The target is an EthD domain-containing protein.

Target sequence: MSTKAMGPSPTGLLLLSTWLPDELHDAFSGWCDDHHRELLTVPGFMRARRLAFVEGSAAGDDAQFLTMYETADLAVLSSDPYVEHGRNSGGLPEFLRGKLRMARLDCELESATPVDWWSGTAFSEILMITRPEGAPFPGSGAAATDALPITVRSYRASQGPRVRLAESLGDAPAHDAITASEHWSRWRCVFEESAPAGAF

Starting minibinder sequence: SRRRERRARRERRRYQRKIRRLLKGVKDEISVYSPLVVLAQRLPENPTEEQIDEVVEEFMEKWGGLISAKTAKEVIKLILKILKLRR

All structures and outcomes described here are computed predictions, and none has been checked by experiment.

The first mutant carries E5->W/R20->Y/I30->Q/R86->F. In the starting binder, R20 hydrogen-bonds to the target backbone at A143 and T145, and I30 rests against target T113 and P149, while E5 and R86 make little or no contact. Once these swaps are introduced, the predicted interaction weakens greatly. No reliable bound arrangement emerges, so the loss cannot be traced to one swap.

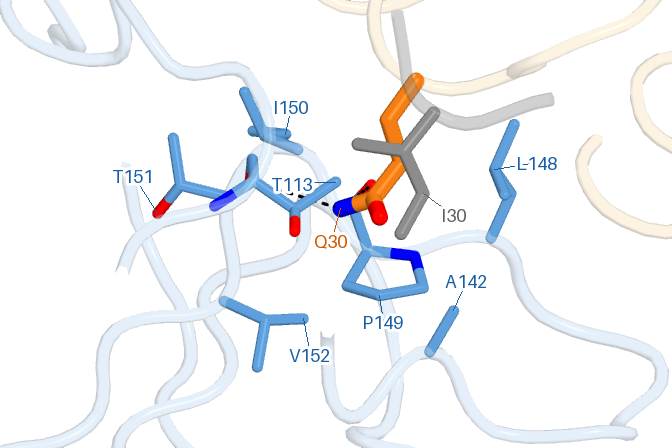
Binder swap I30->Q near target T113 and P149, with the old side chain gray, the new one orange and target residues blue. Each close-up shows one of several predicted models, with close polar atoms joined by dashes; the text follows the consensus of the predictions, so the two can differ.

The next mutant, Y33->K, replaces a tyrosine in binder helix 2 that lies against target L148, P149 and I150. With lysine installed, the design is expected to be a far inferior binder. It cannot be placed dependably on the target, probably because a flexible, charged side chain covers this nonpolar patch poorly.

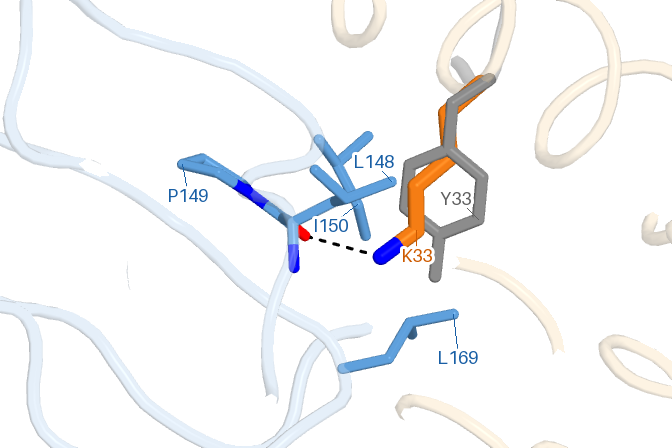
Binder swap Y33->K beside target L148, P149, I150 and L169.

Y33->R replaces the same ring with arginine. With the starting design as the baseline, this sharply lowers predicted affinity. The binding mode is again uncertain, suggesting that arginine's flat but charged tip cannot stand in for an aromatic ring here.

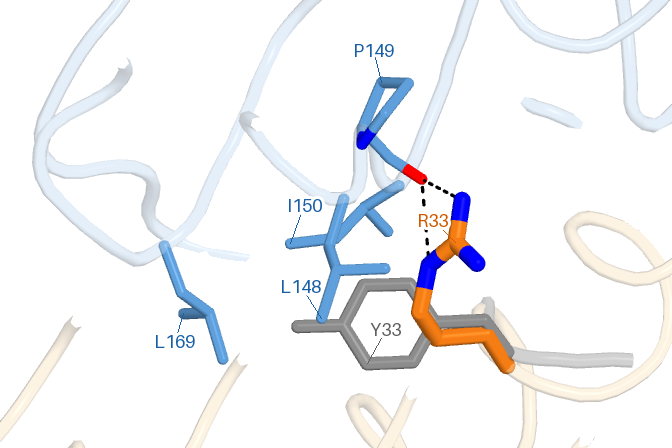
Binder swap Y33->R beside target L148, P149, I150 and L169.

Q16->N/Q41->R alters two binder glutamines: Q16 touches target A147 and G170 and hydrogen-bonds to the D171 backbone, while Q41 bonds to the backbone of target A122. With both swaps, the modelled complex seems about as tightly bound. N16 still touches A147 and R41 touches A122, but both hydrogen bonds disappear, so they seem dispensable in this setting. The starting sequence remains the working design.

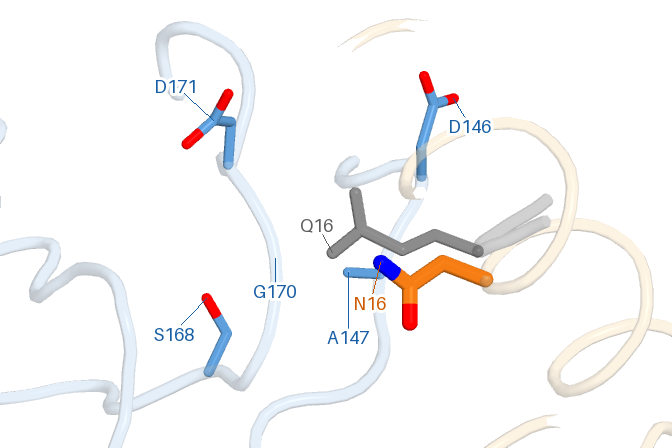
Binder swap Q16->N near target A147, G170 and D171.

In E5->V/R17->K/I30->M/I82->V, the old R17 touches target D146, I30 meets target T113 and P149, and I82 meets target L169; E5 has no steady partner. The combination makes predicted binding weaker. M30 additionally reaches target T151 and V152, and K17 and V82 keep their partners, but binder Q16 loses target G170. These contacts do not clearly explain the decline.

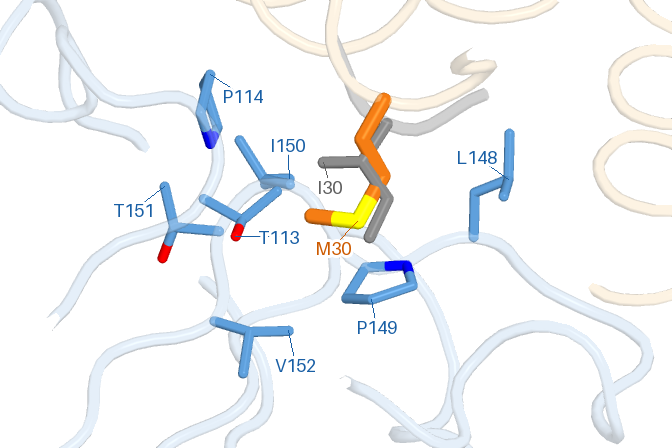
Binder swap I30->M among target T113, P149, T151 and V152.

S31->E/Y33->I/Q41->T/I82->W changes a serine that grazes target T113 and P114, along with the binder's contacts to the L148 patch, A122 and L169. Once these swaps are introduced, the computed interaction weakens. The binder shifts: E31 meets target P114, T41 meets target T121 and W82 adds target F123, but I33 retains only target I150. Reduced coverage of the patch may outweigh the additions, although no swap is isolated.

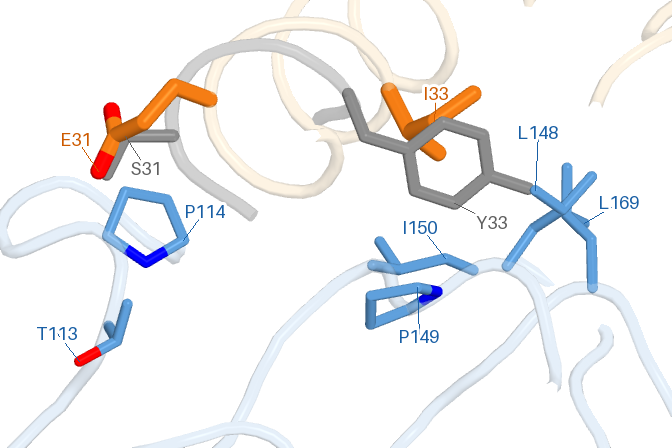
Binder swaps Y33->I/S31->E near target P114, L148, P149 and I150.

R20->A/E29->N removes two charges from the binder. R20 in helix 1 bonds to the target backbone at A143 and T145 and lies against D146 and L148, while E29 in helix 2 also touches target L148. With the pair installed, the design is predicted to be a superior binder. A20 only brushes the target loop, and N29 keeps the L148 contact. Perhaps holding charged side chains beside a leucine costs more than their contacts repay, but either swap could be responsible. This mutant becomes the working design.

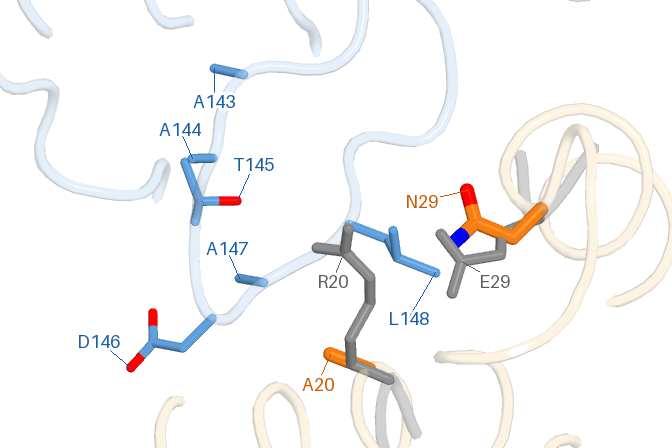
Binder swaps R20->A/E29->N along the target loop from A143 to L148.

R12->Q/R42->K alters binder R12, which forms a salt bridge with target D171, and R42, which touches target T3. Relative to the working design, the pair greatly lowers predicted affinity. No trustworthy complex results. Losing the salt bridge may contribute, but that cannot be separated from the change at position 42.

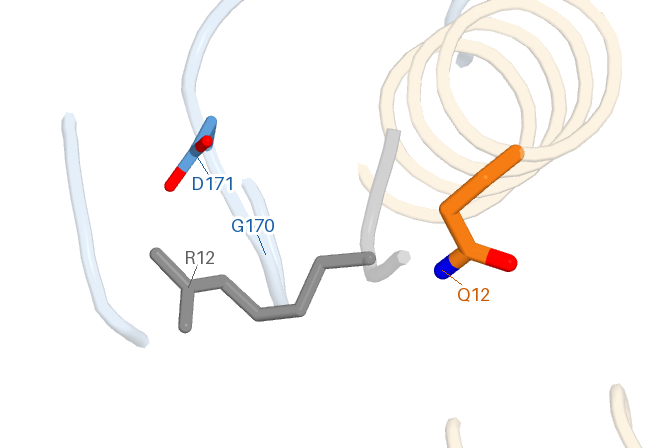
Binder swap R12->Q, overlaid on the earlier design's pose, near target G170 and D171.

S34->N changes a serine in binder helix 2 that touches target P114 and I150 and hydrogen-bonds to the I150 backbone. With this swap, the modelled complex seems more tightly bound. N34 keeps both the P114 contact and the hydrogen bond, so no new partner explains the gain; its longer amide may simply reach the target strand with better geometry. The swap joins the working design.

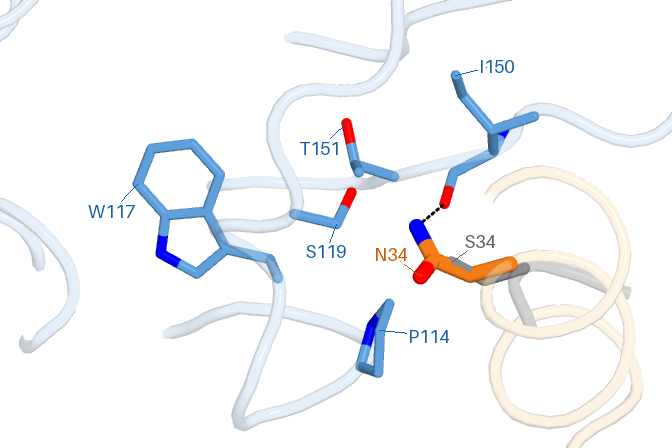
Binder swap S34->N near target P114, W117 and I150.

In R13->N/P35->G/F59->H/R86->M, the old R13 forms a salt bridge with target D171 and R86 hydrogen-bonds to target S124, while P35 and F59 have no lasting target contact. The set makes predicted binding stronger. N13 hydrogen-bonds to both the side chain and backbone of D171, and M86 settles against target A122 and F123. Binder Q16 gains a bond to the target's G170 backbone, although binder R12 loses its salt bridge and L83 leaves target L169. Better hydrogen bonding and nonpolar packing are plausible causes, but the credit belongs to the group, and all four swaps are carried forward.

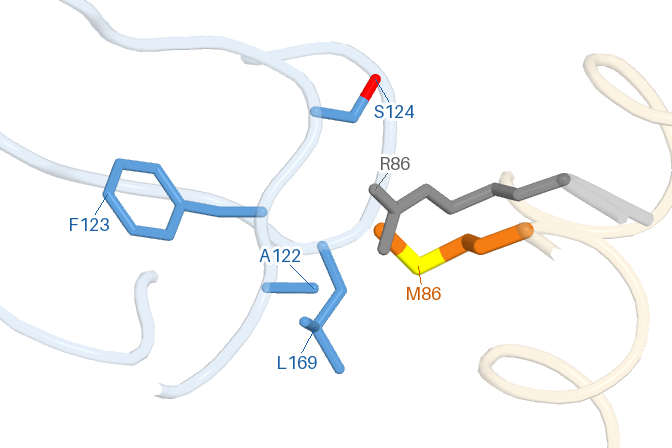
Binder swap R86->M near target A122, F123 and S124.

R9->W/M86->T replaces that methionine, which lies on target A122 and F123, and binder R9, which pairs with target D171 close to the positively charged target R188. Once both are introduced, the predicted interaction weakens. W9 spreads across target S124, E125, G170, D171 and R188 and hydrogen-bonds to D171, whereas T86 merely skims target S124. The broad tryptophan contact apparently fails to repay the lost salt bridge, the lost methionine packing, or both.

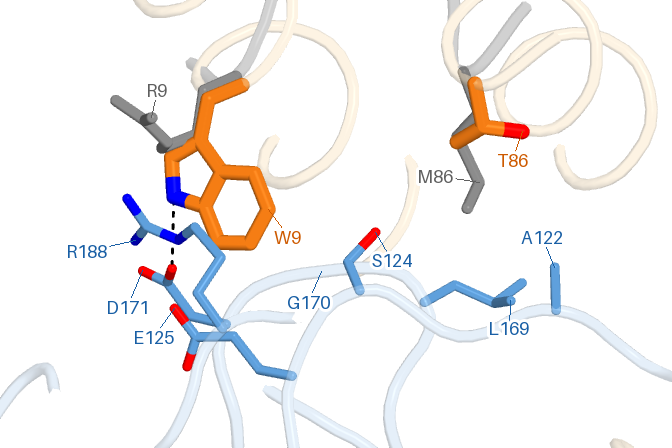
Binder swaps R9->W/M86->T near target A122, S124, E125, D171 and R188.

Q16->N/Y33->N/N34->S/M86->R shortens the binder side chains facing target G170 and D171 and the L148 patch, and restores the original residues facing target I150 and F123. With these installed, the design is expected to be a far inferior binder. N16 scarcely reaches the target, and N33 bonds to the target backbone at L148 and P149 but gives up I150 and L169. S34 and R86 also make backbone hydrogen bonds. Such polar contacts seem a poor exchange for nonpolar coverage, though undoing earlier swaps probably contributes.

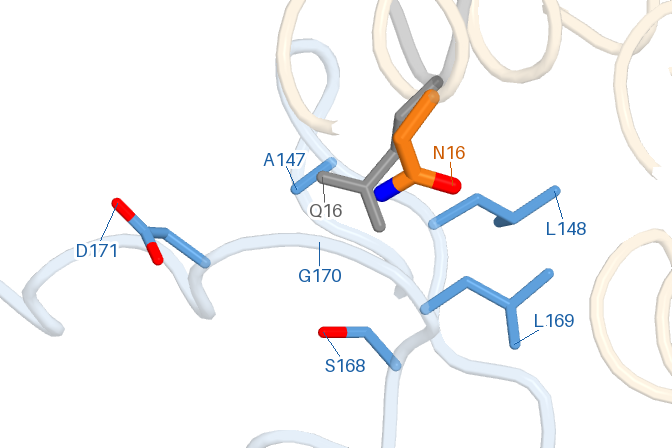
Binder swap Q16->N near target A147, L169, G170 and D171.

N34->F replaces the binder amide that touches target P114 and bonds to the I150 backbone. Against the working design, it lowers computed affinity. F34 contacts target P114, W117 and T151 but cannot make the hydrogen bond, and binder V37 loses target T121. Serine and asparagine both make that bond, and the site appears to value it above added bulk.

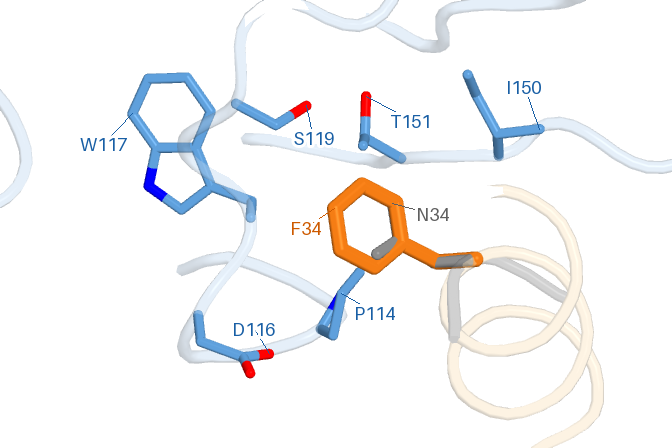
Binder swap N34->F among target P114, W117, I150 and T151.

R9->K/N29->T changes the binder's salt-bridge partner for target D171 and one of its contacts with target L148. With these swaps, the modelled complex seems more loosely bound. T29 still meets L148. K9 bridges to target E125 and D171, but lacks arginine's packing and sits near the positive target residues R186 and R188. Those costs may offset the extra salt bridge, though threonine could also be responsible.

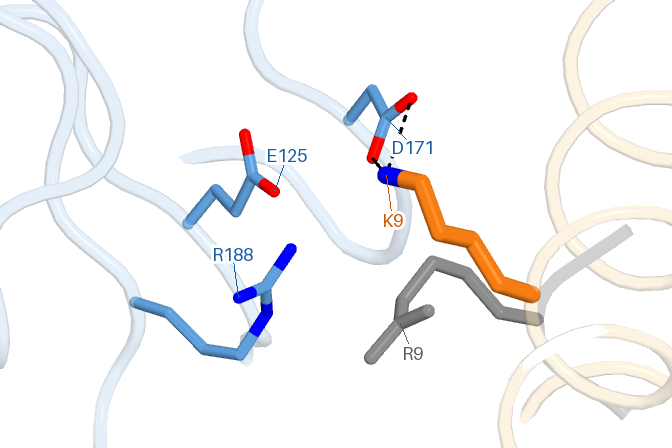
Binder swap R9->K near target E125, D171 and R188.

S31->Q/Y33->F enlarges the binder serine beside target P114 and removes the hydroxyl from the ring covering target L148, P149, I150 and L169. The pair makes predicted binding weaker. F33 keeps the same partners and Q31 now leans on P114, so the contacts leave the loss unexplained. Either the hydroxyl helps or glutamine fits poorly, or both.

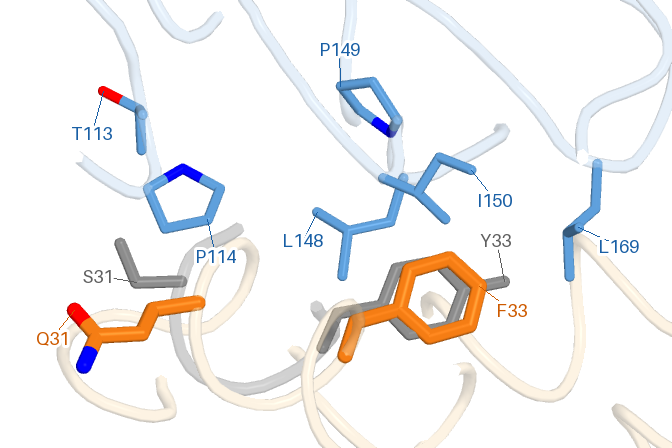
Binder swaps Y33->F/S31->Q near target P114, L148, P149, I150 and L169.

N13->K/Q16->M/L23->E/Y33->L replaces two binder amides that bond to target D171 and two side chains that touch target L148. Once these swaps are introduced, the predicted interaction weakens severely. The binder finds no convincing placement. Lost hydrogen bonds, a charge beside L148 and the missing ring could each contribute.

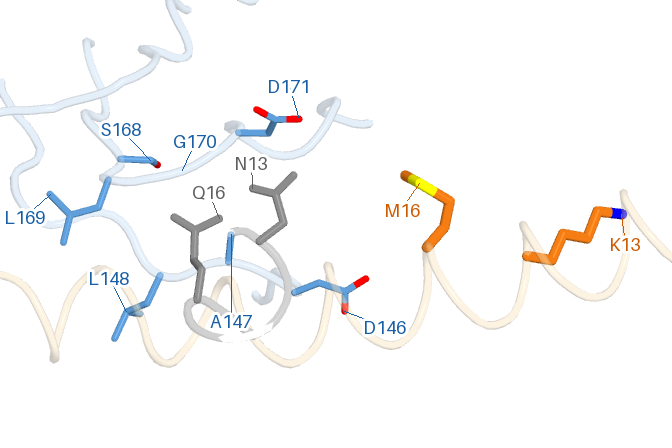
Binder swaps Q16->M/N13->K, overlaid on the earlier design's pose, near target A147, G170 and D171.

Y33->R/N34->Y/V37->A/Q41->I remodels binder helix 2, where Y33 covers the target's nonpolar patch, N34 bonds to target I150, and V37 and Q41 touch target T121. With these installed, the design is predicted to be a far inferior binder. Its position on the target is unresolved, as with Y33->R alone, though the other swaps may add to the damage.

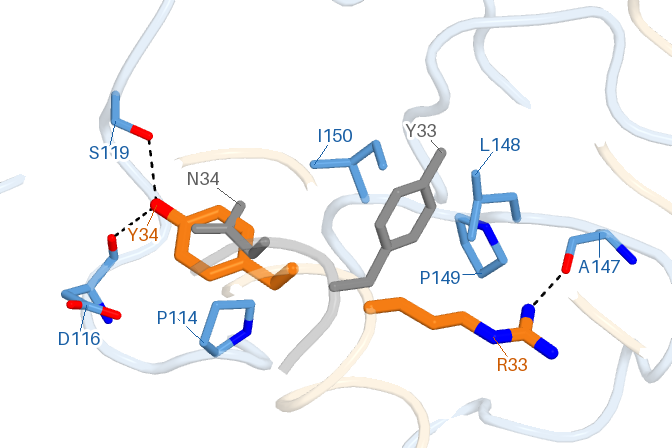
Binder swaps N34->Y/Y33->R near target P114, L148, P149 and I150.

The best design overall carries R13->N/R20->A/E29->N/S34->N/P35->G/F59->H/R86->M and is predicted to bind far better than the starting sequence.

Final sequence: SRRRERRARRERNRYQRKIARLLKGVKDNISVYNGLVVLAQRLPENPTEEQIDEVVEEHMEKWGGLISAKTAKEVIKLILKILKLMR

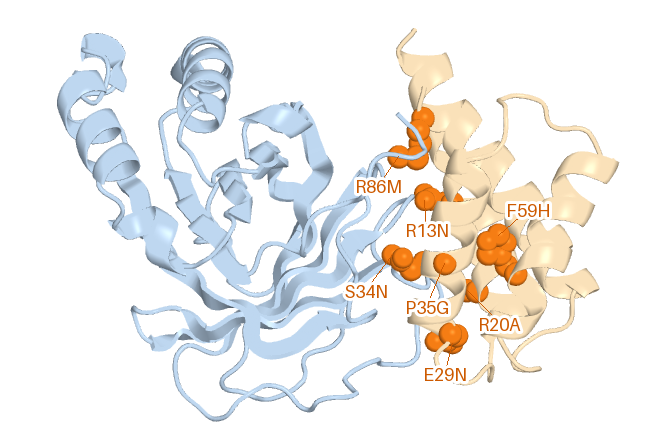
The final complex, with the target pale blue, the binder pale orange and side chains that differ from the start as orange spheres.

The predictions favor a binder that covers the target's nonpolar L148, P149, I150 and L169 with tyrosine at position 33, flanked by hydrophobic L23, I30 and I82. Around this center they favor neutral amides that hydrogen-bond to the target backbone: N34 to target I150, the only gain isolated to one swap, and N13 and Q16 to the target loop at G170 and D171. Combined swaps also support arginine at binder position 9 beside target D171, methionine at 86 against target A122 and F123, and uncharged A20 and N29 near target L148.

The predictions disfavor a positive charge at binder position 33, where every mutant lacking tyrosine fares worse, and a bulky aromatic at 34. They also give little reason to add contacts at the expense of the existing packing and hydrogen bonds.